# Mutations in an antibody Fv against a DUF2551 protein

The target is a DUF2551 domain-containing protein from Euryarchaeota.

Target sequence: MRSPHEIKAVIEGRLRMYLSRDQTGVRHAMLKLFLKIKTLTIAKICELLNRRFKISYHSVAAMVGIIASRIGILHVMKNKEGTHSVYQIKEQYADLVAGIVGAV

Starting Fv, numbered sequentially along each chain: VH: QVQLVQSGAEVKKPGSSVKVSCKASGYTSPLSKVHWVRQAPGQGLEWMGEILPILDIADYNQRFKGRVTITADESTSTAYMELSSLRSEDTAVYYCARQEITDDKSIYIWGQGTLVTVSS VL: DIVMTQTPLSLSVTPGQPASISCRSSQSVVFFDGKSKLHWYLQKPGQSPQLLIYEASNRASGVPDRFSGSGSGTDFTLKISRVEAEDVGVYYCMQDLEIPLTFGQGTKLEIK

Here is the predicted structure of the unmutated complex.
């Protein structure tokens, strides 16, 4: 069984690799949104970032899926009606993500 | 209830710059964009640009060719629009509009407008 | 750029009568979630624009139910079931699907 510190170390490695490949800045912007906003949907992320980064809904969904499952730092929930997914950064990783992204 | 208050009217000479402020009072959501829209006398509305203050990302109407700079200060809930190299055609009322983005809608709240007159 | 075309550009209406304003976009204004990024504003004389209808058909808070919006894709309509004196001003449609955000030319409504 891995300790909380061992799990955080694995997640840190995943985050650093993910951001090392961020040529447009969209991955940094995405993580900053999750640090600053309690809950987000794919549609809301698209509305906030679409004009600057010209990313499609499908691209945003793929990125959020990686952050949620492959990196492992998001809770995935349903809205009140159960019609779409809502995403929130896991509180135990917020300080780690902030340190790596350099966000205020 | 959010209200937007803009800086006062200005008279400017051609070739100079103007900076208009837009202060929000009351609660403001971090999920908001601030837009700048102008209206020349007797004319319609023309979008100039927007800023997403939470990320400090601004995007502009290409028609202005880099004469417009939009900034925001989150600590004072104030957005700014600076228009440089003023011409007589820039005489207009300049509006800020705050776009509040919620889970199921986007709504816009407008400031009172700022008259900028460019004359020799 | 998405061109927004309003018709008519001017209306003169007897109080209590209906009014209808058309807005056509040069391309679809439907977002990925199925919502039309098409909004209606009223600019009363001497005032800033105020939101009437958002996303084609939803009344903004405080807007009387005599205002309604309809349409989808590229063709949109604003209707006022019974025009009142306070409805005087210029009506604009606006799209915020993509930059630059664009407005229709405006429809001036006057009381006959």
């Amino acid at each position: 069984m891995r300790s909380p510190h061992e799990i955080k170390a694995v997640i840190e490695g995943r985050l650093r690799m993910y951001l090392s490949r961020d040529q447009t800045g969209v991955r940094h912007a995405m993580l900053k949104l999750f640090l600053k906003i309690k809950t987000l949907t794919i549609a809301k992320i698209c509305e906030l970032l679409n004009r600057r980064f010209k990313i499609s809904y499908h691209s945003v969904a793929a990125m959020v899926g990686i952050i949620a499952s492959r990196i492992g730092i998001l809770h995935v929930m349903k809205n009140k009606e159960g019609t779409h997914s809502v995403y929130q950064i896991k509180e135990q990783y917020a300080d780690l993500v902030a340190g790596i992204v350099g966000a205020v | 209830q959010v209200q937007l208050v803009q800086s006062g009217a200005e008279v400017k000479k051609p070739g100079s710059s103007v900076k208009v402020s837009c202060k929000a009072s009351g609660y403001t959501s971090p999920l908001s964009k601030v837009h700048w829209v102008r209206q020349a006398p007797g004319q319609g509305l023309e979008w100039m640009g927007e800023i997403l203050p939470i990320l400090d990302i601004a995007d502009y109407n290409q028609r202005f060719k880099g004469r417009v700079t939009i900034t925001a200060d989150e600590s004072t809930s104030t957005a700014y629009m600076e228009l440089s190299s003023l011409r007589s055609e820039d005489t207009a009322v300049y509006y800020c509009a705050r776009q509040e983005i919620t889970d199921d809608k986007s709504i816009y709240i407008w400031g009172q407008g700022t008259l900028v007159t460019v004359s020799s | 750029d998405i061109v927004m075309t309003q018709t008519p550009l001017s209306l003169s209406v007897t109080p209590g009568q209906p009014a209808s304003i058309s807005c056509r976009s040069s391309q679809s204004v439907v977002f990925f979630d199925g919502k039309s990024k098409l909004h209606w504003y009223l600019q009363k004389p001497g005032q800033s624009p105020q939101l009437l209808i958002y996303e084609a058909s939803n009344r903004a808070s405080g807007v009387p139910d005599r205002f309604s919006g309809s349409g989808s894709g590229t063709d949109f309509t604003l209707k006022i079931s019974r025009v009142e004196a306070e409805d005087v001003g210029v009506y604009y449609c606006m799209q915020d699907l993509e930059i630059p955000l664009t407005f229709g030319q405006g429809t001036k409504l006057e009381i006959k």

All structures and binding outcomes here are computed predictions, and none comes from an experiment.

Mutant 1. Heavy E50K/T102V is expected to reduce affinity sharply relative to the starting design, the first incumbent. Heavy Glu50, in CDR-H2, forms a salt bridge with target Arg51, while heavy Thr102 in CDR-H3 only grazes target Lys44. The mutant cannot be placed reliably on the target. Repulsion between the new lysine and Arg51 is a likely cause, though the valine may contribute.

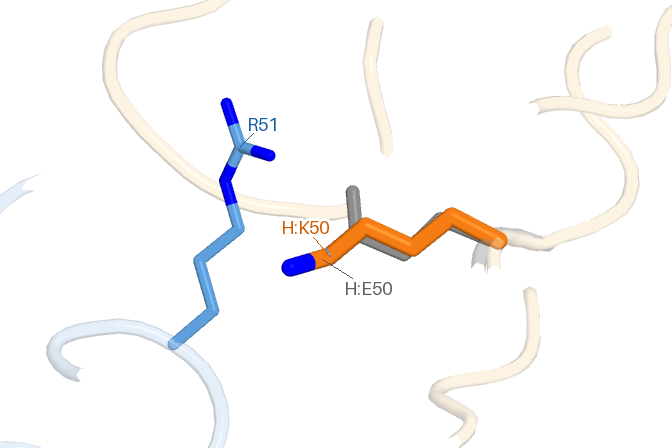
Heavy E50K is overlaid on the incumbent's pose beside target Arg51, with the old side chain gray, the new one orange and the target blue. Only one of the repeated predictions is pictured each time, with dashes for its possible hydrogen bonds; the text follows the consensus of the predictions, so the two can differ.

Mutant 2. Light L97Q leaves predicted affinity about the same. This CDR-L3 leucine brushes target Arg51, and glutamine makes similarly faint contact with Asn50 and Arg51. Elsewhere, heavy Lys33 gains a hydrogen bond to the target Leu48 backbone, and heavy Gln99 and light Leu101 engage target Arg51. These additions bring no evident benefit, and leucine stays.

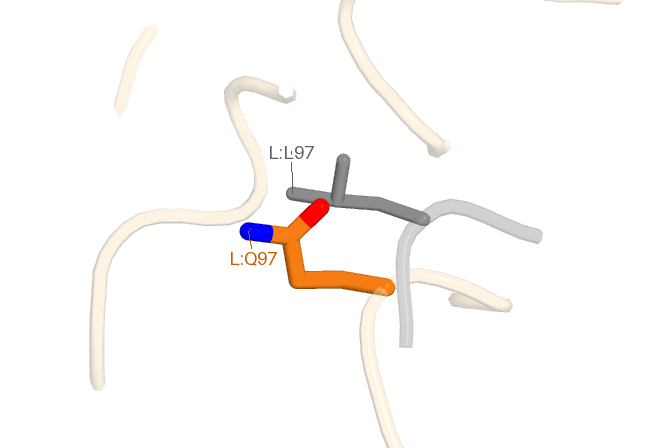
Light L97Q is shown with no target residue near enough to draw.

Mutant 3. With heavy I54W, predicted affinity decreases. Heavy Ile54 in CDR-H2 lies against target Leu33, Lys36 and Ile37 and makes a backbone hydrogen bond to Lys36. Tryptophan keeps only the packing against Lys36. Heavy Lys33 and Leu52 also lose target Leu48, and heavy Leu55 loses target Leu33, suggesting that the bulky ring unseats its neighbors from this hydrophobic patch.

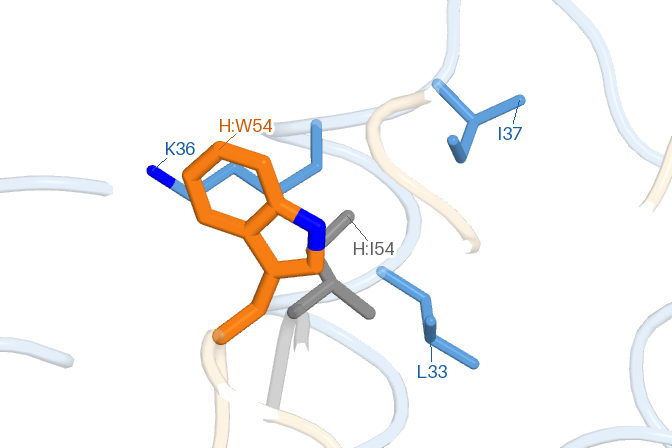
Heavy I54W is shown with target Leu33, Lys36 and Ile37.

Mutant 4. Heavy L55M/light I99T is expected to reduce affinity. Heavy Leu55 rests on target Ala29, Lys32 and Leu33, and methionine trades the hydrophobic Leu33 for Lys36. At light 99, the smaller, more polar threonine still meets target Arg51. The salt bridge from heavy Asp59 to target Arg52 also disappears. Either mutation could be responsible.

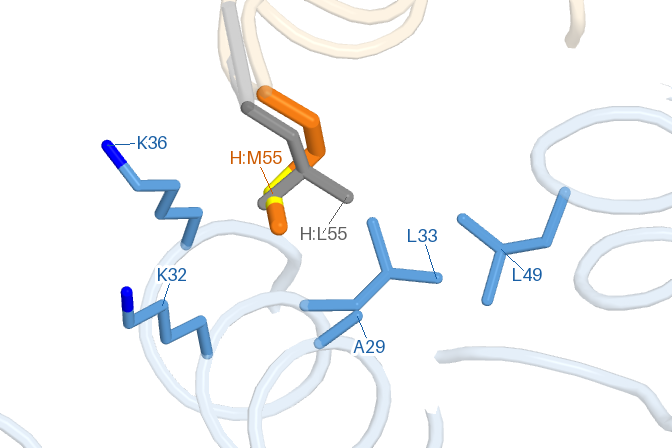
Heavy L55M appears among target Ala29, Lys32, Leu33, Lys36 and Leu49.

Mutant 5. Heavy E50W/light D33L lowers predicted affinity. Tryptophan gives up the heavy Glu50 salt bridge to target Arg51 and leans on Arg52, which loses its pairing with heavy Asp59. In CDR-L1, light Asp33 only skims target Ala43, whereas leucine reaches Tyr57. The lost charge pairs plausibly outweigh the new hydrophobic contact.

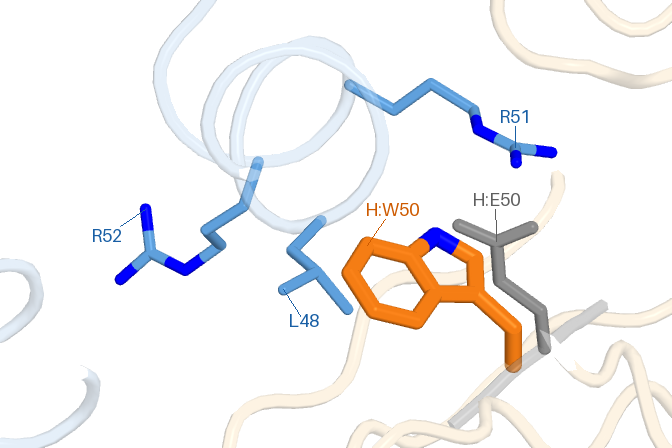
Heavy E50W is shown with target Leu48, Arg51 and Arg52.

Mutant 6. Heavy E50Y is expected to reduce affinity. Tyrosine lies against target Arg51 as glutamate does, but a neutral ring cannot form the salt bridge. With no second mutation involved, this is the clearest sign that the negative charge at heavy 50 matters.

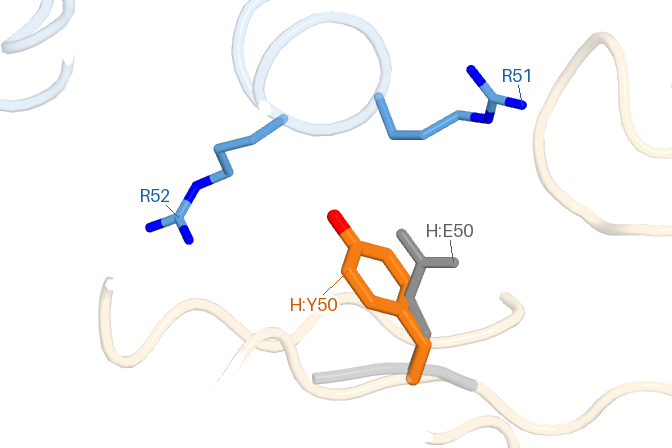
Heavy E50Y appears beside target Arg51 and Arg52.

Mutant 7. With light D33N, predicted affinity increases, and the mutant becomes the incumbent. Aspartate has only a glancing contact with target Ala43, and asparagine has no persistent partner. Hydrogen bonds appear from heavy Lys33 to the target Leu48 backbone and from heavy Gln99 to target Arg51, which light Leu101 now also touches. The same contacts arise without benefit in mutant 2, so they do not fully explain the gain. Removing a negative charge near target Glu47 may help.

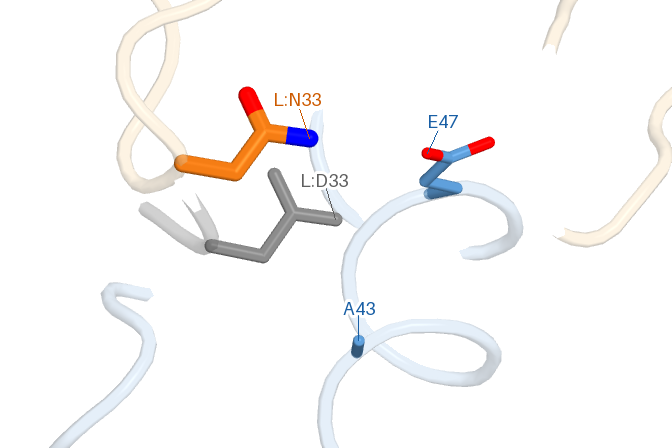
Light D33N is shown with target Ala43 and Glu47.

Mutant 8. Heavy Q99E/light I99V is expected to enhance affinity, and both mutations are carried forward. In CDR-H3, the heavy Gln99 hydrogen bond to target Arg51 becomes a salt bridge from a side chain of nearly the same shape. Light Val99 keeps isoleucine's contact with that arginine. The added charge pairing is an attractive explanation, but this mutant does not separate the two changes.

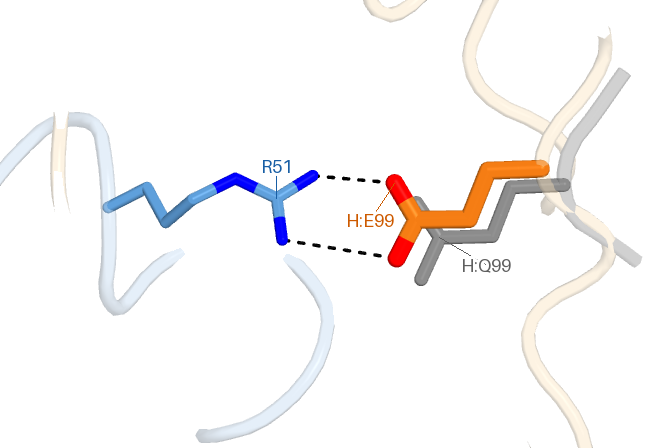
Heavy Q99E appears beside target Arg51.

Mutant 9. For heavy E50W/L55F, predicted affinity decreases steeply. The mutations remove the glutamate paired with target Arg51 and enlarge the leucine lying on target Lys32 and Leu33. No dependable binding geometry emerges, so the new contacts are unknown. Lost charge pairing fits the other heavy 50 mutants, and crowding by phenylalanine may add to it.

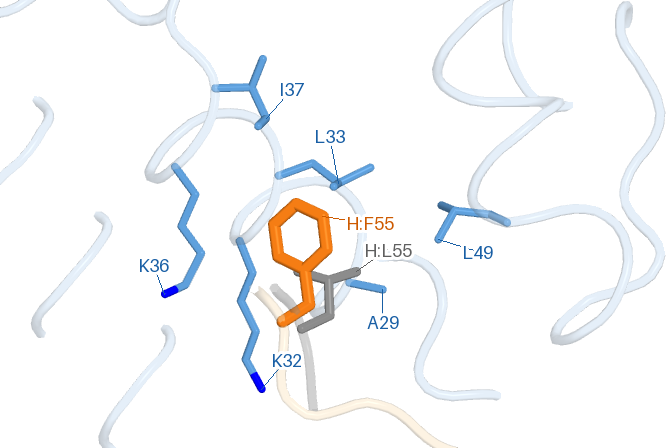
Heavy L55F is overlaid on the incumbent's pose with target Ala29, Lys32, Leu33, Lys36, Ile37 and Leu49.

Mutant 10. Light D96E is expected to reduce affinity. The longer CDR-L3 acid keeps the backbone hydrogen bond to target Arg51 and adds a salt bridge to it, while heavy Lys33 loses its hydrogen bond to the target Leu48 backbone. The contacts do not readily explain the result. Arg51 already pairs with heavy Glu50 and Glu99, so another acid may offer too little to repay the cost of fitting it in.

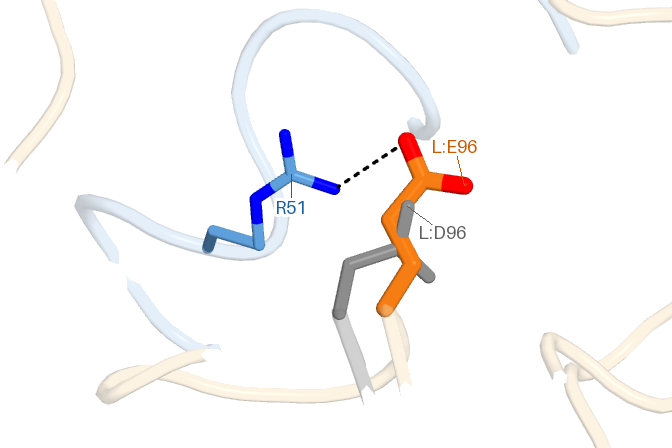
Light D96E is shown with target Arg51.

Mutant 11. Heavy E99Q/light L101F brings a large decrease in predicted affinity. Glutamine gives up the salt bridge to target Arg51 and merely brushes Glu47, while phenylalanine lies against Arg51 as leucine does. Heavy Asp59 loses target Arg52 and light Phe31 loses target Asn50. New contacts, from heavy Ile101 to target Leu48 and light Lys37 to target Glu47, do not compensate. Both lost charge and added bulk around Arg51 may be involved.

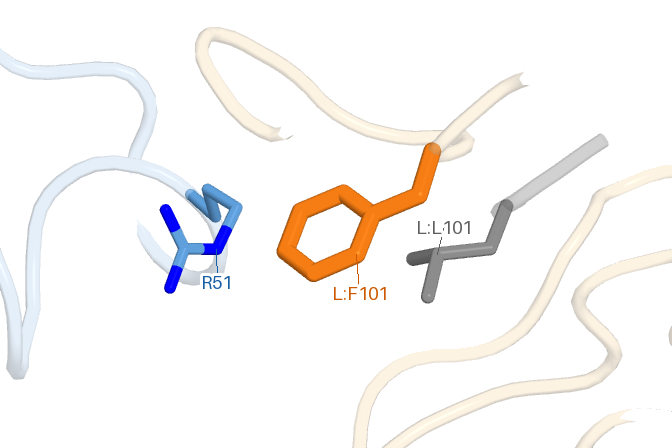
Light L101F appears beside target Arg51.

Mutant 12. Heavy K33F is expected to enhance affinity and gives the new incumbent. The CDR-H1 lysine touches target Leu48 and hydrogen-bonds to its backbone, but holds a positive charge close to target Arg51. Phenylalanine packs against both residues. Relief of repulsion, together with a ring suited to leucine and arginine surfaces, probably outweighs losing the hydrogen bond and the packing of light Leu101 against Arg51.

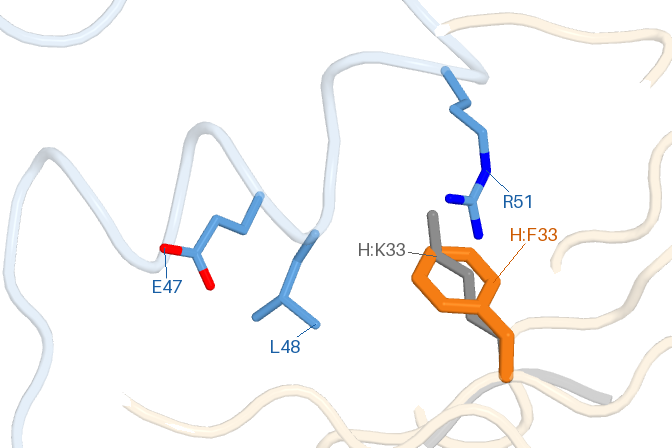
Heavy K33F is shown with target Glu47, Leu48 and Arg51.

Mutant 13. Heavy A58T makes little difference to predicted affinity and is not kept. Alanine in CDR-H2 makes a backbone hydrogen bond to target Arg52, whereas threonine hardly meets that residue. This particular bond appears dispensable.

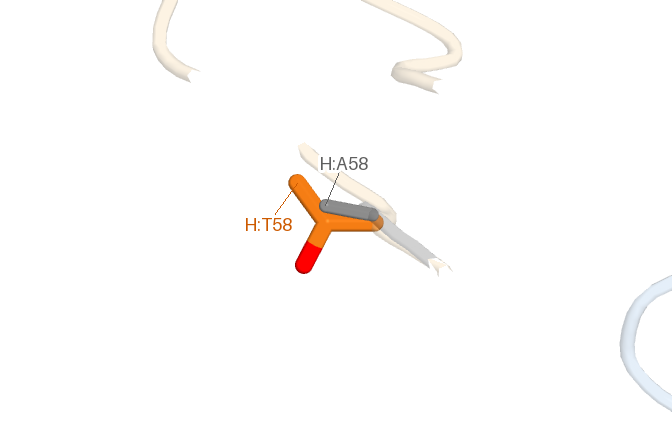
Heavy A58T is shown without target residues, as none lies close enough.

Mutant 14. With heavy I54Y/L55Y, predicted affinity decreases. Heavy Tyr54 only grazes target Lys36, giving up isoleucine's backbone hydrogen bond and its packing on Lys36 and Ile37. Heavy Tyr55 spreads from target Lys32 and Leu33 onto those two residues. Other contacts form, including a salt bridge from heavy Glu74 to target Lys36, but heavy Ile57 loses target Phe53 and heavy Asp59 loses target Arg52. The rings seem to shift CDR-H2 at the expense of its existing fit.

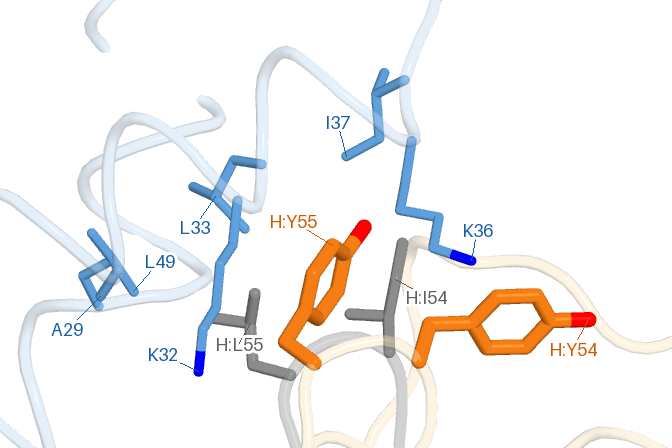
Heavy I54Y/L55Y appears among target Ala29, Lys32, Leu33, Lys36, Ile37 and Leu49.

Mutant 15. Heavy F33Y/light L101H is expected to reduce affinity greatly. Tyrosine stays on target Arg51 but exchanges packing against Leu48 for a hydrogen bond to its backbone. Histidine, like the leucine it replaces, scarcely reaches Arg51. Light Phe31, Asp96 and Leu97 lose contacts with target Cys46, Arg51 and Asn50 respectively, and light Lys37 comes near the like-charged Arg51. Added polarity may disturb how the light chain sits, though neither mutation is tested alone.

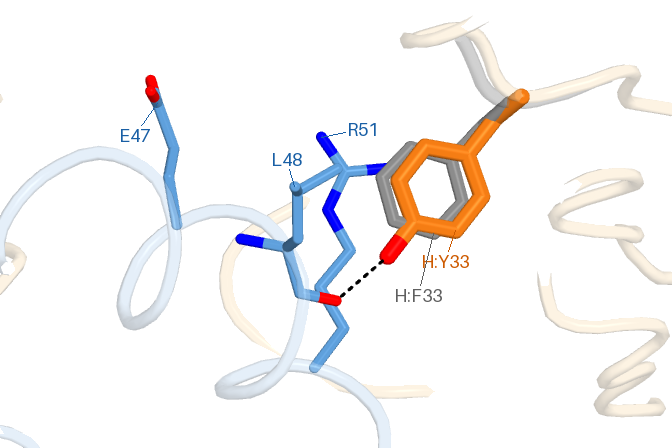
Heavy F33Y is shown with target Glu47, Leu48 and Arg51.

Mutant 16. After light L97N, predicted affinity is essentially unchanged, and the incumbent stands. Leucine's backbone hydrogen bond to target Asn50 gives way to faint contact with Asn50 and Arg51, and heavy Ala58 loses its backbone bond to target Arg52. Together with mutant 2, this suggests that light 97 tolerates polar replacements.

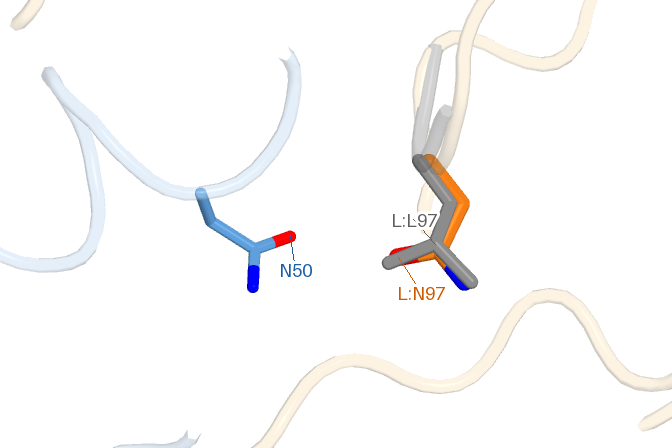
Light L97N appears beside target Asn50.

Mutant 17. Light F31Y has no clear effect on predicted affinity and is not adopted. The CDR-L1 phenylalanine covers target Cys46, Glu47 and Asn50. Tyrosine packs only against Glu47 and hydrogen-bonds to its backbone, while light Leu97 loses its bond to target Asn50. The gain and losses may roughly cancel.

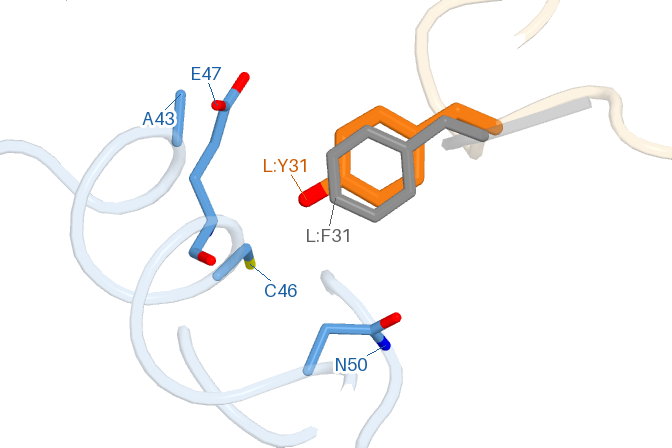
Light F31Y is shown with target Ala43, Cys46, Glu47 and Asn50.

Mutant 18. Heavy I54V is expected to leave affinity about level, so isoleucine remains. Valine keeps the packing against target Lys36 and Ile37 without the backbone hydrogen bond, and heavy Pro30 picks up contact with Ile37. Set beside the tryptophan and tyrosine mutants, this suggests that a compact branched side chain matters more here than that bond.

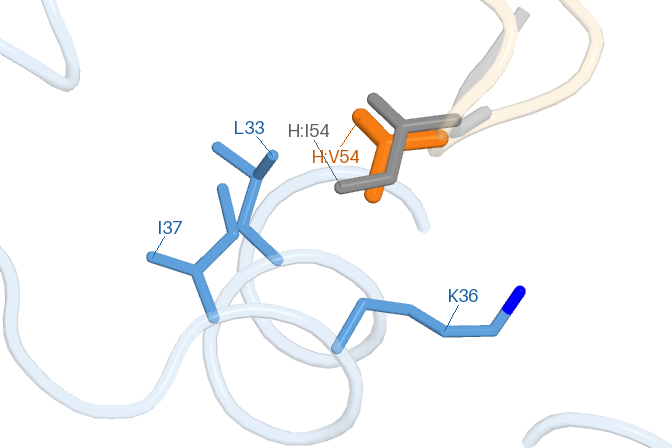
Heavy I54V appears with target Leu33, Lys36 and Ile37.

The best design overall is mutant 12, which carries heavy K33F/Q99E and light D33N/I99V. Its predicted affinity is far higher than that of the starting Fv, and its interface is modelled with confidence.

Final Fv: VH: QVQLVQSGAEVKKPGSSVKVSCKASGYTSPLSFVHWVRQAPGQGLEWMGEILPILDIADYNQRFKGRVTITADESTSTAYMELSSLRSEDTAVYYCAREEITDDKSIYIWGQGTLVTVSS VL: DIVMTQTPLSLSVTPGQPASISCRSSQSVVFFNGKSKLHWYLQKPGQSPQLLIYEASNRASGVPDRFSGSGSGTDFTLKISRVEAEDVGVYYCMQDLEVPLTFGQGTKLEIK

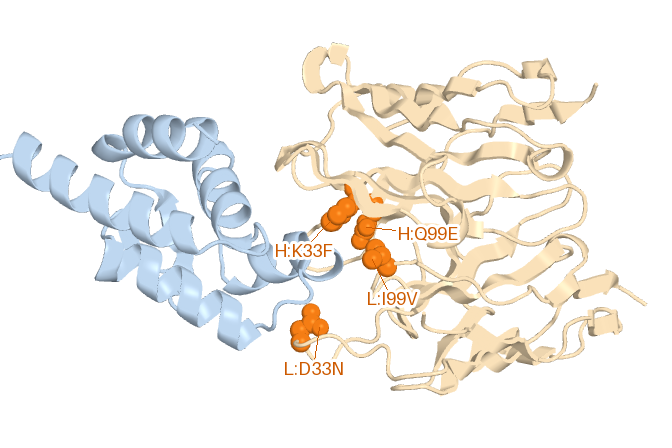
The whole final complex shows the target in pale blue and the binder in pale orange, with side chains that differ from the start as orange spheres.

The predictions favor a binder organized around target Arg51, on a mostly helical surface. Glutamates at heavy 50 and 99 pair with its charge, phenylalanine at heavy 33 spans it and target Leu48, and a small aliphatic residue at light 99 lies alongside. The neighboring salt bridge from heavy Asp59 to target Arg52 looks worth preserving: every mutant seen to lose it has lower predicted affinity, although Asp59 itself is never mutated.

On the patch formed by target Lys32, Leu33, Lys36 and Ile37, the predictions favor isoleucine or valine at heavy 54 and leucine at heavy 55. They accept phenylalanine or tyrosine at light 31 and prefer asparagine to aspartate at light 33. The modelled interface also includes hydrophobic contacts from heavy Leu31, Leu52, Ile57 and Ile101 and light Phe32, and salt bridges from heavy Asp103 to target Lys44 and light Glu98 to target Lys54, all untested by mutation.

The predictions disfavor positive charge near target Arg51, loss of the acid at heavy 50, a longer acid at light 96 and large rings at heavy 54. Rings at heavy 55 or light 101 and tyrosine at heavy 33 are also suspect, though they appear only in double mutants. Matching charge and side-chain size is a better guide to predicted affinity here than adding hydrogen bonds.